Side-chain choices for a minibinder against rare lipoprotein A

This site on rare lipoprotein A, from Pseudomonadota, posed a problem of mixed chemistry. Phenylalanine rings lay near acidic and basic side chains and a loop rich in glycine. A binder covering such a surface has to displace water from the nonpolar parts while compensating any polar groups it buries.

The target sequence was: MGLPVSGLASTYSDFFINKMTASGDIYTHAGFTAALLPRERWREVPLGTKLKLTYQGRSVIVKVNDRGAGDGSMARVLDLSRAAYASLTGIPLSAITDKTAGIINLQSIVIVPPNSALGPVSK

The starting design, a helical minibinder of 92 residues, was: GPTREEIDAFIEAFAEKDGLMILKIFLSFARGQGYSEDEIDEASEYVEPVKDALFKTVEELFKRLDELVEFLKDPDLEEVVKEVKEFIRQNQ

All structures and binding outcomes here were computational predictions, and none was measured. In the starting model, the binder's first helix lay against target Phe15, its second ran past target Phe16 and the loop around Ala69, and its third met target arginines. Each variant was compared with the baseline, meaning the best design up to that point.

The Lys24Tyr mutation, in the binder's second helix, was predicted to impair binding. Lysine had rested against target Phe16 and formed a salt bridge with target Asp79, despite the nearby positive charge of target Arg76. The tyrosine variant could not be placed reliably on the target, so losing the charge pair was only a plausible explanation. Lysine stayed.

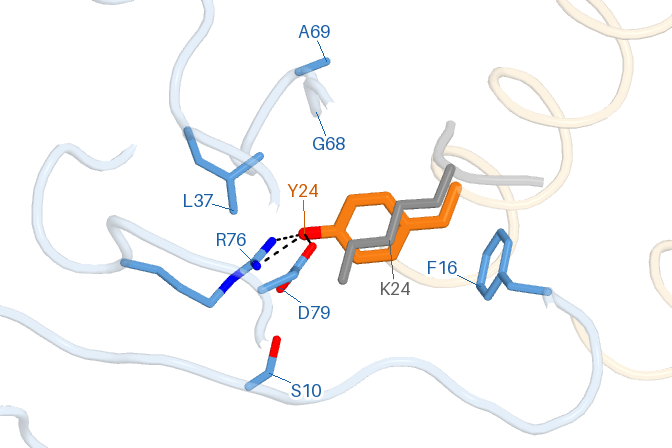
Lys24Tyr is shown near target Phe16, Arg76 and Asp79, with the old side chain in gray, the new one in orange and target residues in blue. These views use one predicted model apiece and draw its polar contacts as dashes; the text counts only contacts that most of the models share.

In the first helix, Glu5Val gave a predicted loss. Glutamate had lain against target Phe15 while pairing with target Lys19. Valine could offer nonpolar surface to the ring but no charge to the lysine, which may have mattered, although the modelled complex was too uncertain to show its contacts. The starting design remained the baseline.

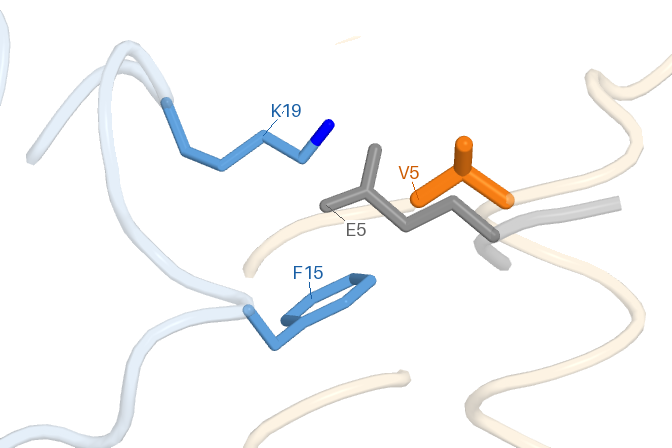
Glu5Val is shown with target Phe15 and Lys19.

Leu27Gln, in the second helix, was predicted to improve binding. Leucine had only grazed target Arg67, and glutamine made similarly light contact with target Arg39 and Arg67, while binder Asp41 lost its salt bridge to target Arg43. A polar amide may have suited these charged surroundings better than a hydrocarbon, but the contacts offered no clear explanation. This variant became the baseline.

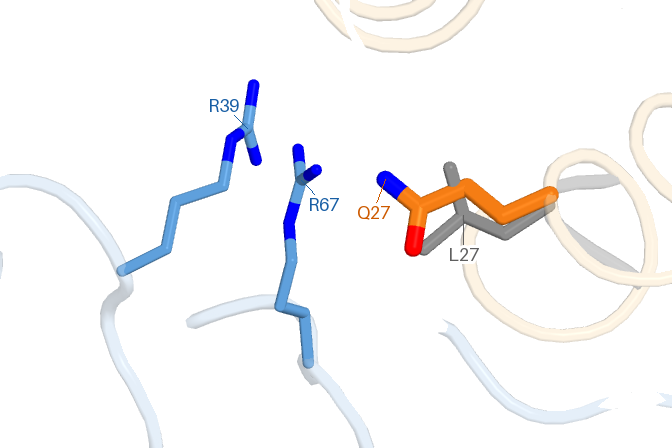
Leu27Gln is shown beside target Arg39 and Arg67.

With Gln27 in place, Lys24Tyr was tried again and produced a large predicted loss. In this baseline the lysine sat against target Tyr12, Phe16 and Asp79 and paired with the aspartate's charge. Once more, no dependable binding arrangement emerged for tyrosine. The agreement between backgrounds suggested that a neutral ring was a poor substitute for a positive charge here, and the mutation was dropped.

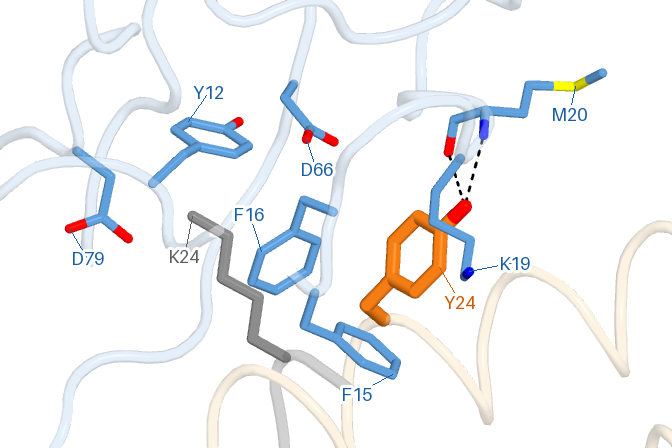
Lys24Tyr is shown among target residues including Tyr12, Phe16, Asp66 and Asp79.

Lys24Arg brought a predicted gain. Arginine preserved the packing against target Tyr12 and Phe16 and the salt bridge to Asp79, and it added a hydrogen bond to target Tyr12 and a salt bridge to target Asp66. Its broad guanidinium group can donate hydrogen bonds in several directions, which probably let it serve partners that lysine could not reach together. Although binder Lys51 lost a hydrogen bond to the backbone of target Gly70, Arg24 was carried forward.

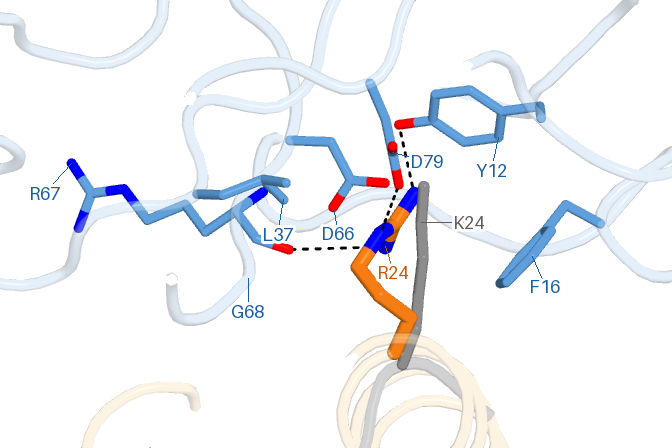
Lys24Arg is shown with target Tyr12, Phe16, Asp66 and Asp79.

One helical turn earlier, Leu20Gln was predicted to impair binding. Leucine had leaned on target Gly70 and Arg76. Glutamine still met Gly70 and formed hydrogen bonds to target Arg76 and the backbone of target Ala69. An amide must give up bonds to water to make such contacts, so they may not have repaid the loss of nonpolar packing. The baseline kept leucine.

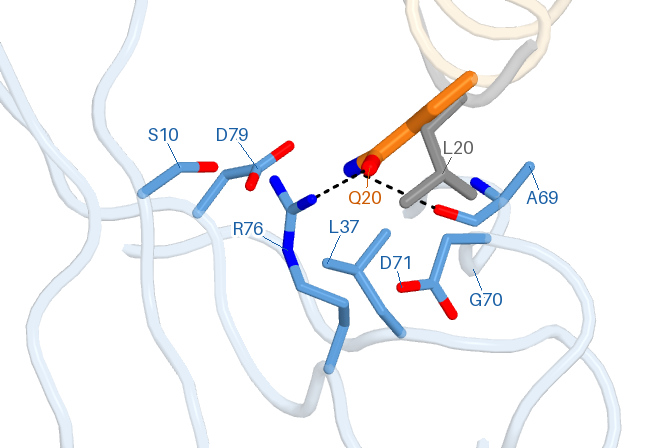
Leu20Gln is shown near target Ala69, Gly70 and Arg76.

Glu37Asp, in the third helix, led to a large predicted loss and was discarded. Glutamate had fitted against target Ala22, whereas aspartate scarcely reached target Ala22 or Arg67. Binder Glu6 also lost contact with target Phe15. Because the charge was unchanged, the shorter reach was the likely cause, perhaps together with a shift in how the binder sat.

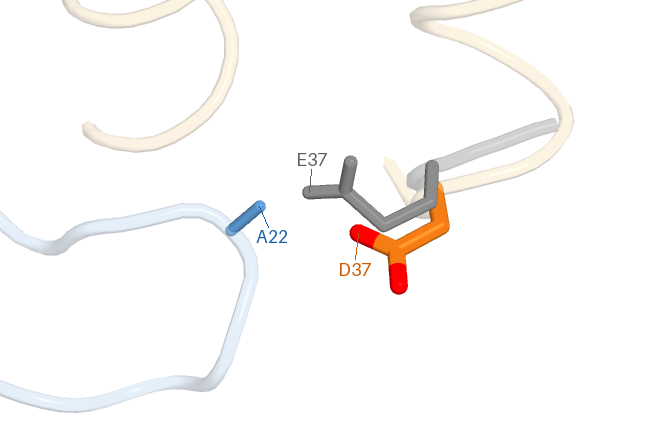
Glu37Asp is shown next to target Ala22.

The same substitution in the first helix, Glu5Asp, left predicted binding about the same. Aspartate gave up the packing against target Phe15 but held the salt bridge to target Lys19. Read alongside the valine result, this suggested that charge mattered more than length at position 5. With no clear advantage to the change, Glu5 remained.

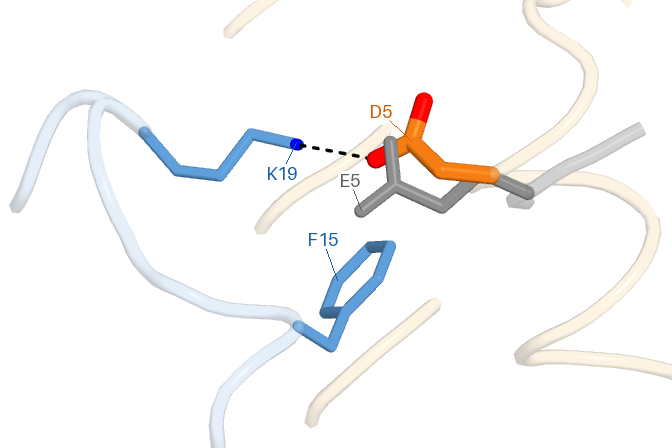
Glu5Asp is shown with target Phe15 and Lys19.

Leu20Tyr was predicted to improve binding and entered the baseline. Where leucine had touched target Gly70 and Arg76, tyrosine lay against target Leu37, Asp71 and Arg76 and formed a hydrogen bond to target Asp79. Unlike glutamine, it supplied a polar group on a broad nonpolar ring, a combination that appeared to suit this mixed patch.

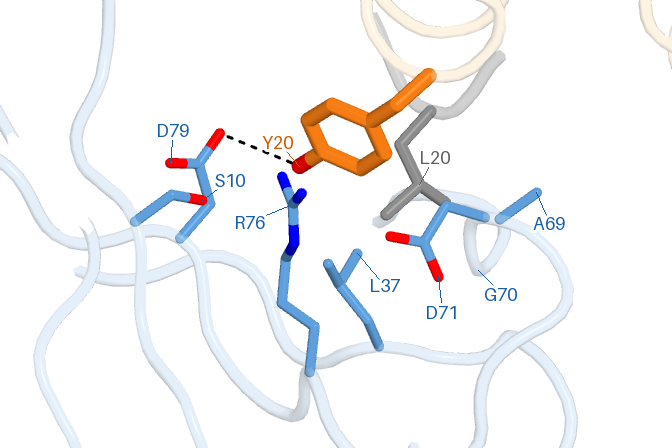
Leu20Tyr is shown among target Leu37, Asp71, Arg76 and Asp79.

Leu23Gly, also in the second helix, yielded a predicted gain. Leucine had pressed against target Ala69, which glycine hardly contacted. However, binder Arg24 now packed against that alanine, and binder Gln27 gained a hydrogen bond to the backbone of target Gly68. Glycine usually costs helix stability, but removing the side chain may have let its neighbors settle closer to the target loop. Gly23 was retained.

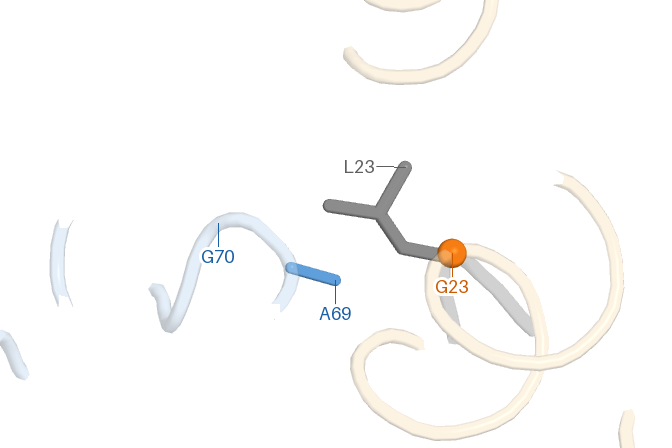
Leu23Gly is shown beside target Ala69 and Gly70.

For Arg24Trp, the prediction was a loss. Tryptophan lay against target Tyr12, Phe16 and Asp79, but lacked arginine's salt bridges, its hydrogen bond to Tyr12 and its contact with target Gly68 and Ala69. Binder Tyr20 and Gln27 also lost contacts with that loop, and binder Glu45 parted from target Arg39. As with tyrosine, aromatic bulk seemed unable to replace a positive charge facing aspartates, so Arg24 stayed.

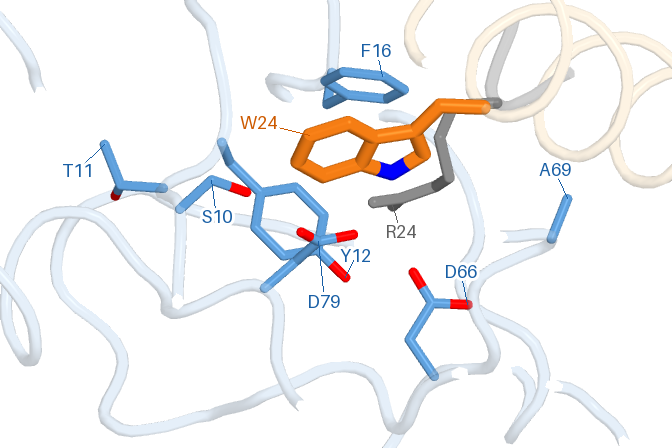
Arg24Trp is shown with target Tyr12, Phe16, Asp66 and Asp79.

Tyr20Asn was predicted to impair binding and was set aside. The small amide only brushed target Ala69, Arg76 and Asp79, giving up tyrosine's broad packing and its hydrogen bond to Asp79. Binder Arg24 gained some contact with that aspartate, apparently too little to compensate. Together with the glutamine variant, this pointed to a need for nonpolar bulk at binder position 20.

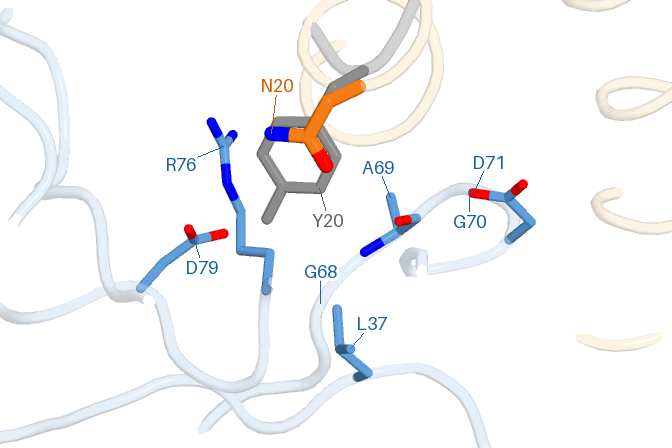
Tyr20Asn is shown near target Leu37, Ala69, Arg76 and Asp79.

Further along the second helix, Ser28Val made no appreciable difference to predicted binding. Serine had touched target Phe16, and valine reached target Phe15 and Lys19 as well. Meanwhile, binder Glu6 came away from target Phe15 and binder Gln27 from target Ala69. The added and lost packing may have cancelled out, and the baseline kept serine.

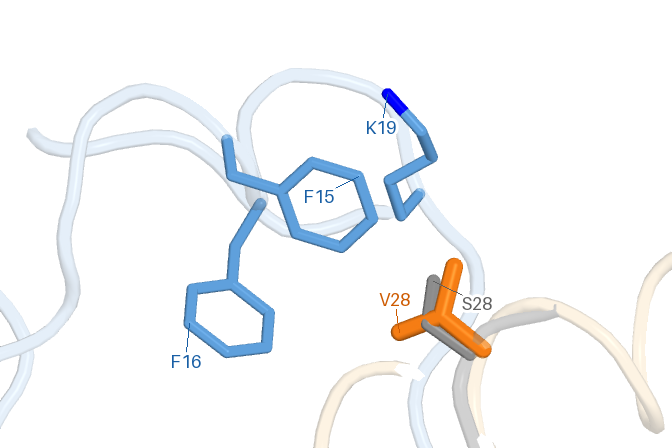
Ser28Val is shown with target Phe15, Phe16 and Lys19.

Arg31Val, toward the end of that helix, resulted in a predicted loss. Arginine had stretched along target Thr21 and Ala22 and formed a salt bridge with target Asp66, while valine simply rested on target Met20 and Thr21. Elsewhere, binder Tyr20 gained a hydrogen bond to target Ser10 and binder Gln27 met target Arg67 and Gly68, but binder Tyr20 and Arg24 lost packing around target Ala69. This rearrangement probably failed to make up for the missing charge pair, and the mutation was not kept.

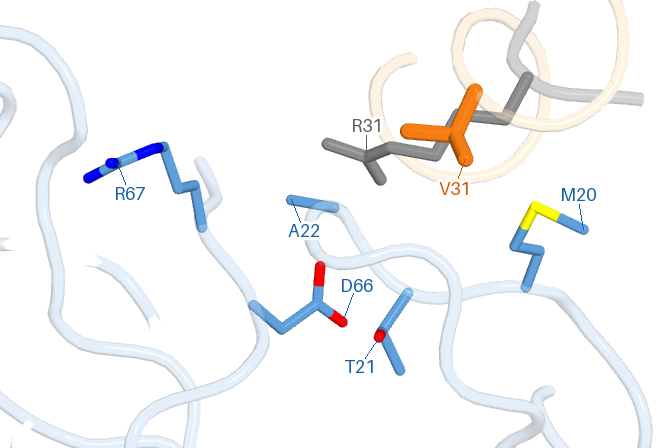
Arg31Val is shown alongside target Met20, Thr21, Ala22 and Asp66.

Ser28Asp was predicted to impair binding. Aspartate traded serine's contact with target Phe16 for packing against target Phe15 and Lys19 and a salt bridge to that lysine. Binder Glu5 and Glu6 both lost contact with Phe15, and the hydrogen bond from binder Gln27 moved from the backbone of target Gly68 to that of Arg67. Since valine had been tolerated, the cost may have come from placing a charge beside the aromatic patch, near a lysine already paired with Glu5. Serine again stayed.

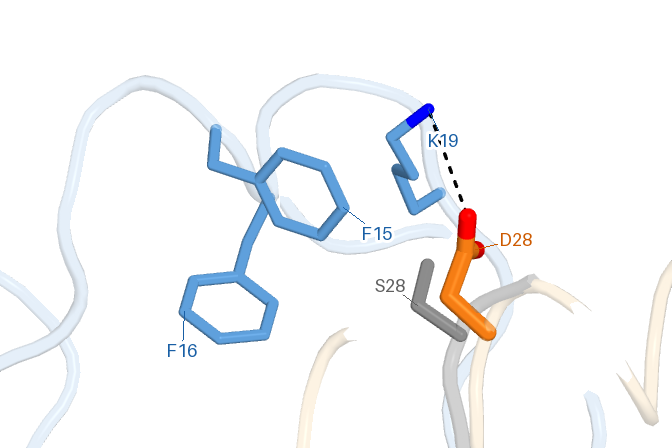
Ser28Asp is shown beside target Phe15, Phe16 and Lys19.

With Glu45Pro, in the third helix, predicted binding was essentially unchanged. Glutamate had formed a salt bridge with target Arg39, and proline made no consistent contact with the target. That bridge therefore seemed dispensable, as charge pairs exposed to water often are. Proline, which also tends to disturb helices, was not adopted.

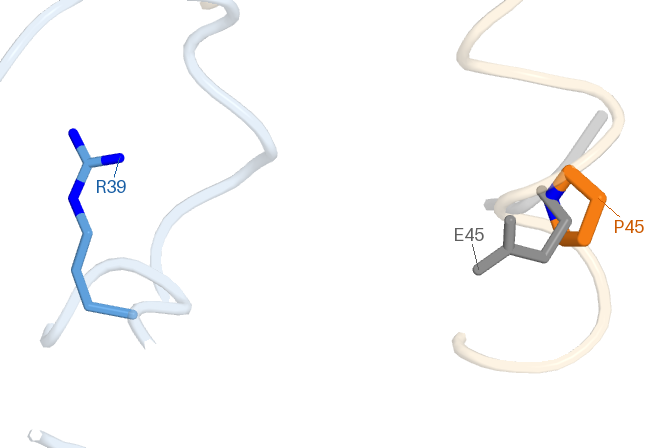
Glu45Pro is shown with target Arg39.

Arg31Met caused a large predicted loss and was rejected. Methionine only skimmed target Met20, Thr21 and Ala22 and could not replace the salt bridge to target Asp66. Binder Ser28 also lost contact with target Phe16, as did binder Glu37 with target Ala22. Neither a short nor a long nonpolar residue had matched arginine, which suggested that its charged tip helped hold this region in place.

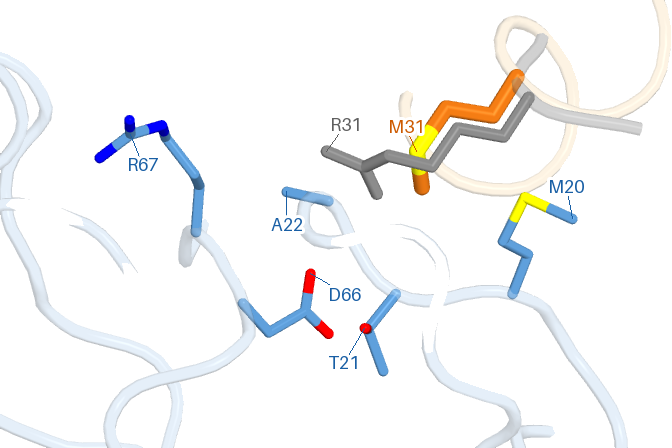
Arg31Met is shown near target Met20, Thr21, Ala22 and Asp66.

The best design overall carried Leu27Gln, Lys24Arg, Leu20Tyr and Leu23Gly. It showed a large predicted gain in binding over the starting design, and its interface was modelled with confidence.

Its sequence was: GPTREEIDAFIEAFAEKDGYMIGRIFQSFARGQGYSEDEIDEASEYVEPVKDALFKTVEELFKRLDELVEFLKDPDLEEVVKEVKEFIRQNQ

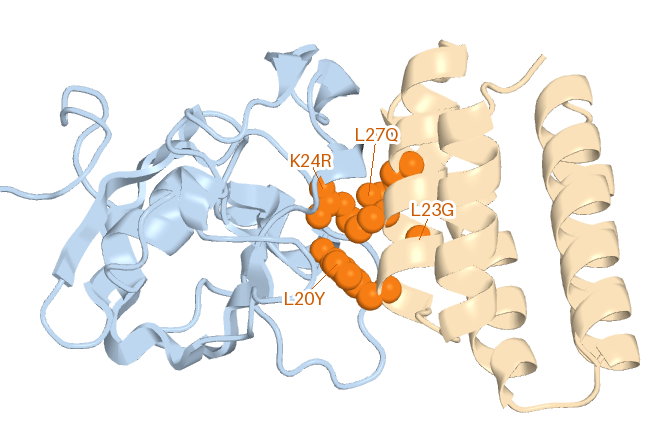
The whole final complex is shown with the target in pale blue, the binder in pale orange and the side chains that differ from the start as orange spheres.

Taken together, the predictions favored an interface carried by the binder's second helix. They preferred arginine at position 24, linking target Asp66 and Asp79 beside Tyr12 and Phe16, and arginine at position 31, also paired with target Asp66. Binder position 20 did best with tyrosine, which combined broad packing with a hydrogen bond. Facing the target loop around Gly68 and Ala69, glycine at binder position 23 and glutamine at 27 were each preferred to leucine. On the flanking helices, the predictions favored an acid of either length at position 5, opposite target Lys19, and the full reach of glutamate at position 37, near target Ala22 and Arg67. Binder position 28 accepted small neutral residues, and position 45 did not appear to need its charge.

The binder changes to avoid, by these predictions, were aromatic rings at 24, nonpolar replacements at 5 and 31, amides at 20, and aspartate at 28 or 37. A new hydrogen bond or salt bridge was no guarantee of a predicted gain, and such bonds tended to be favored when the surrounding packing was preserved or extended.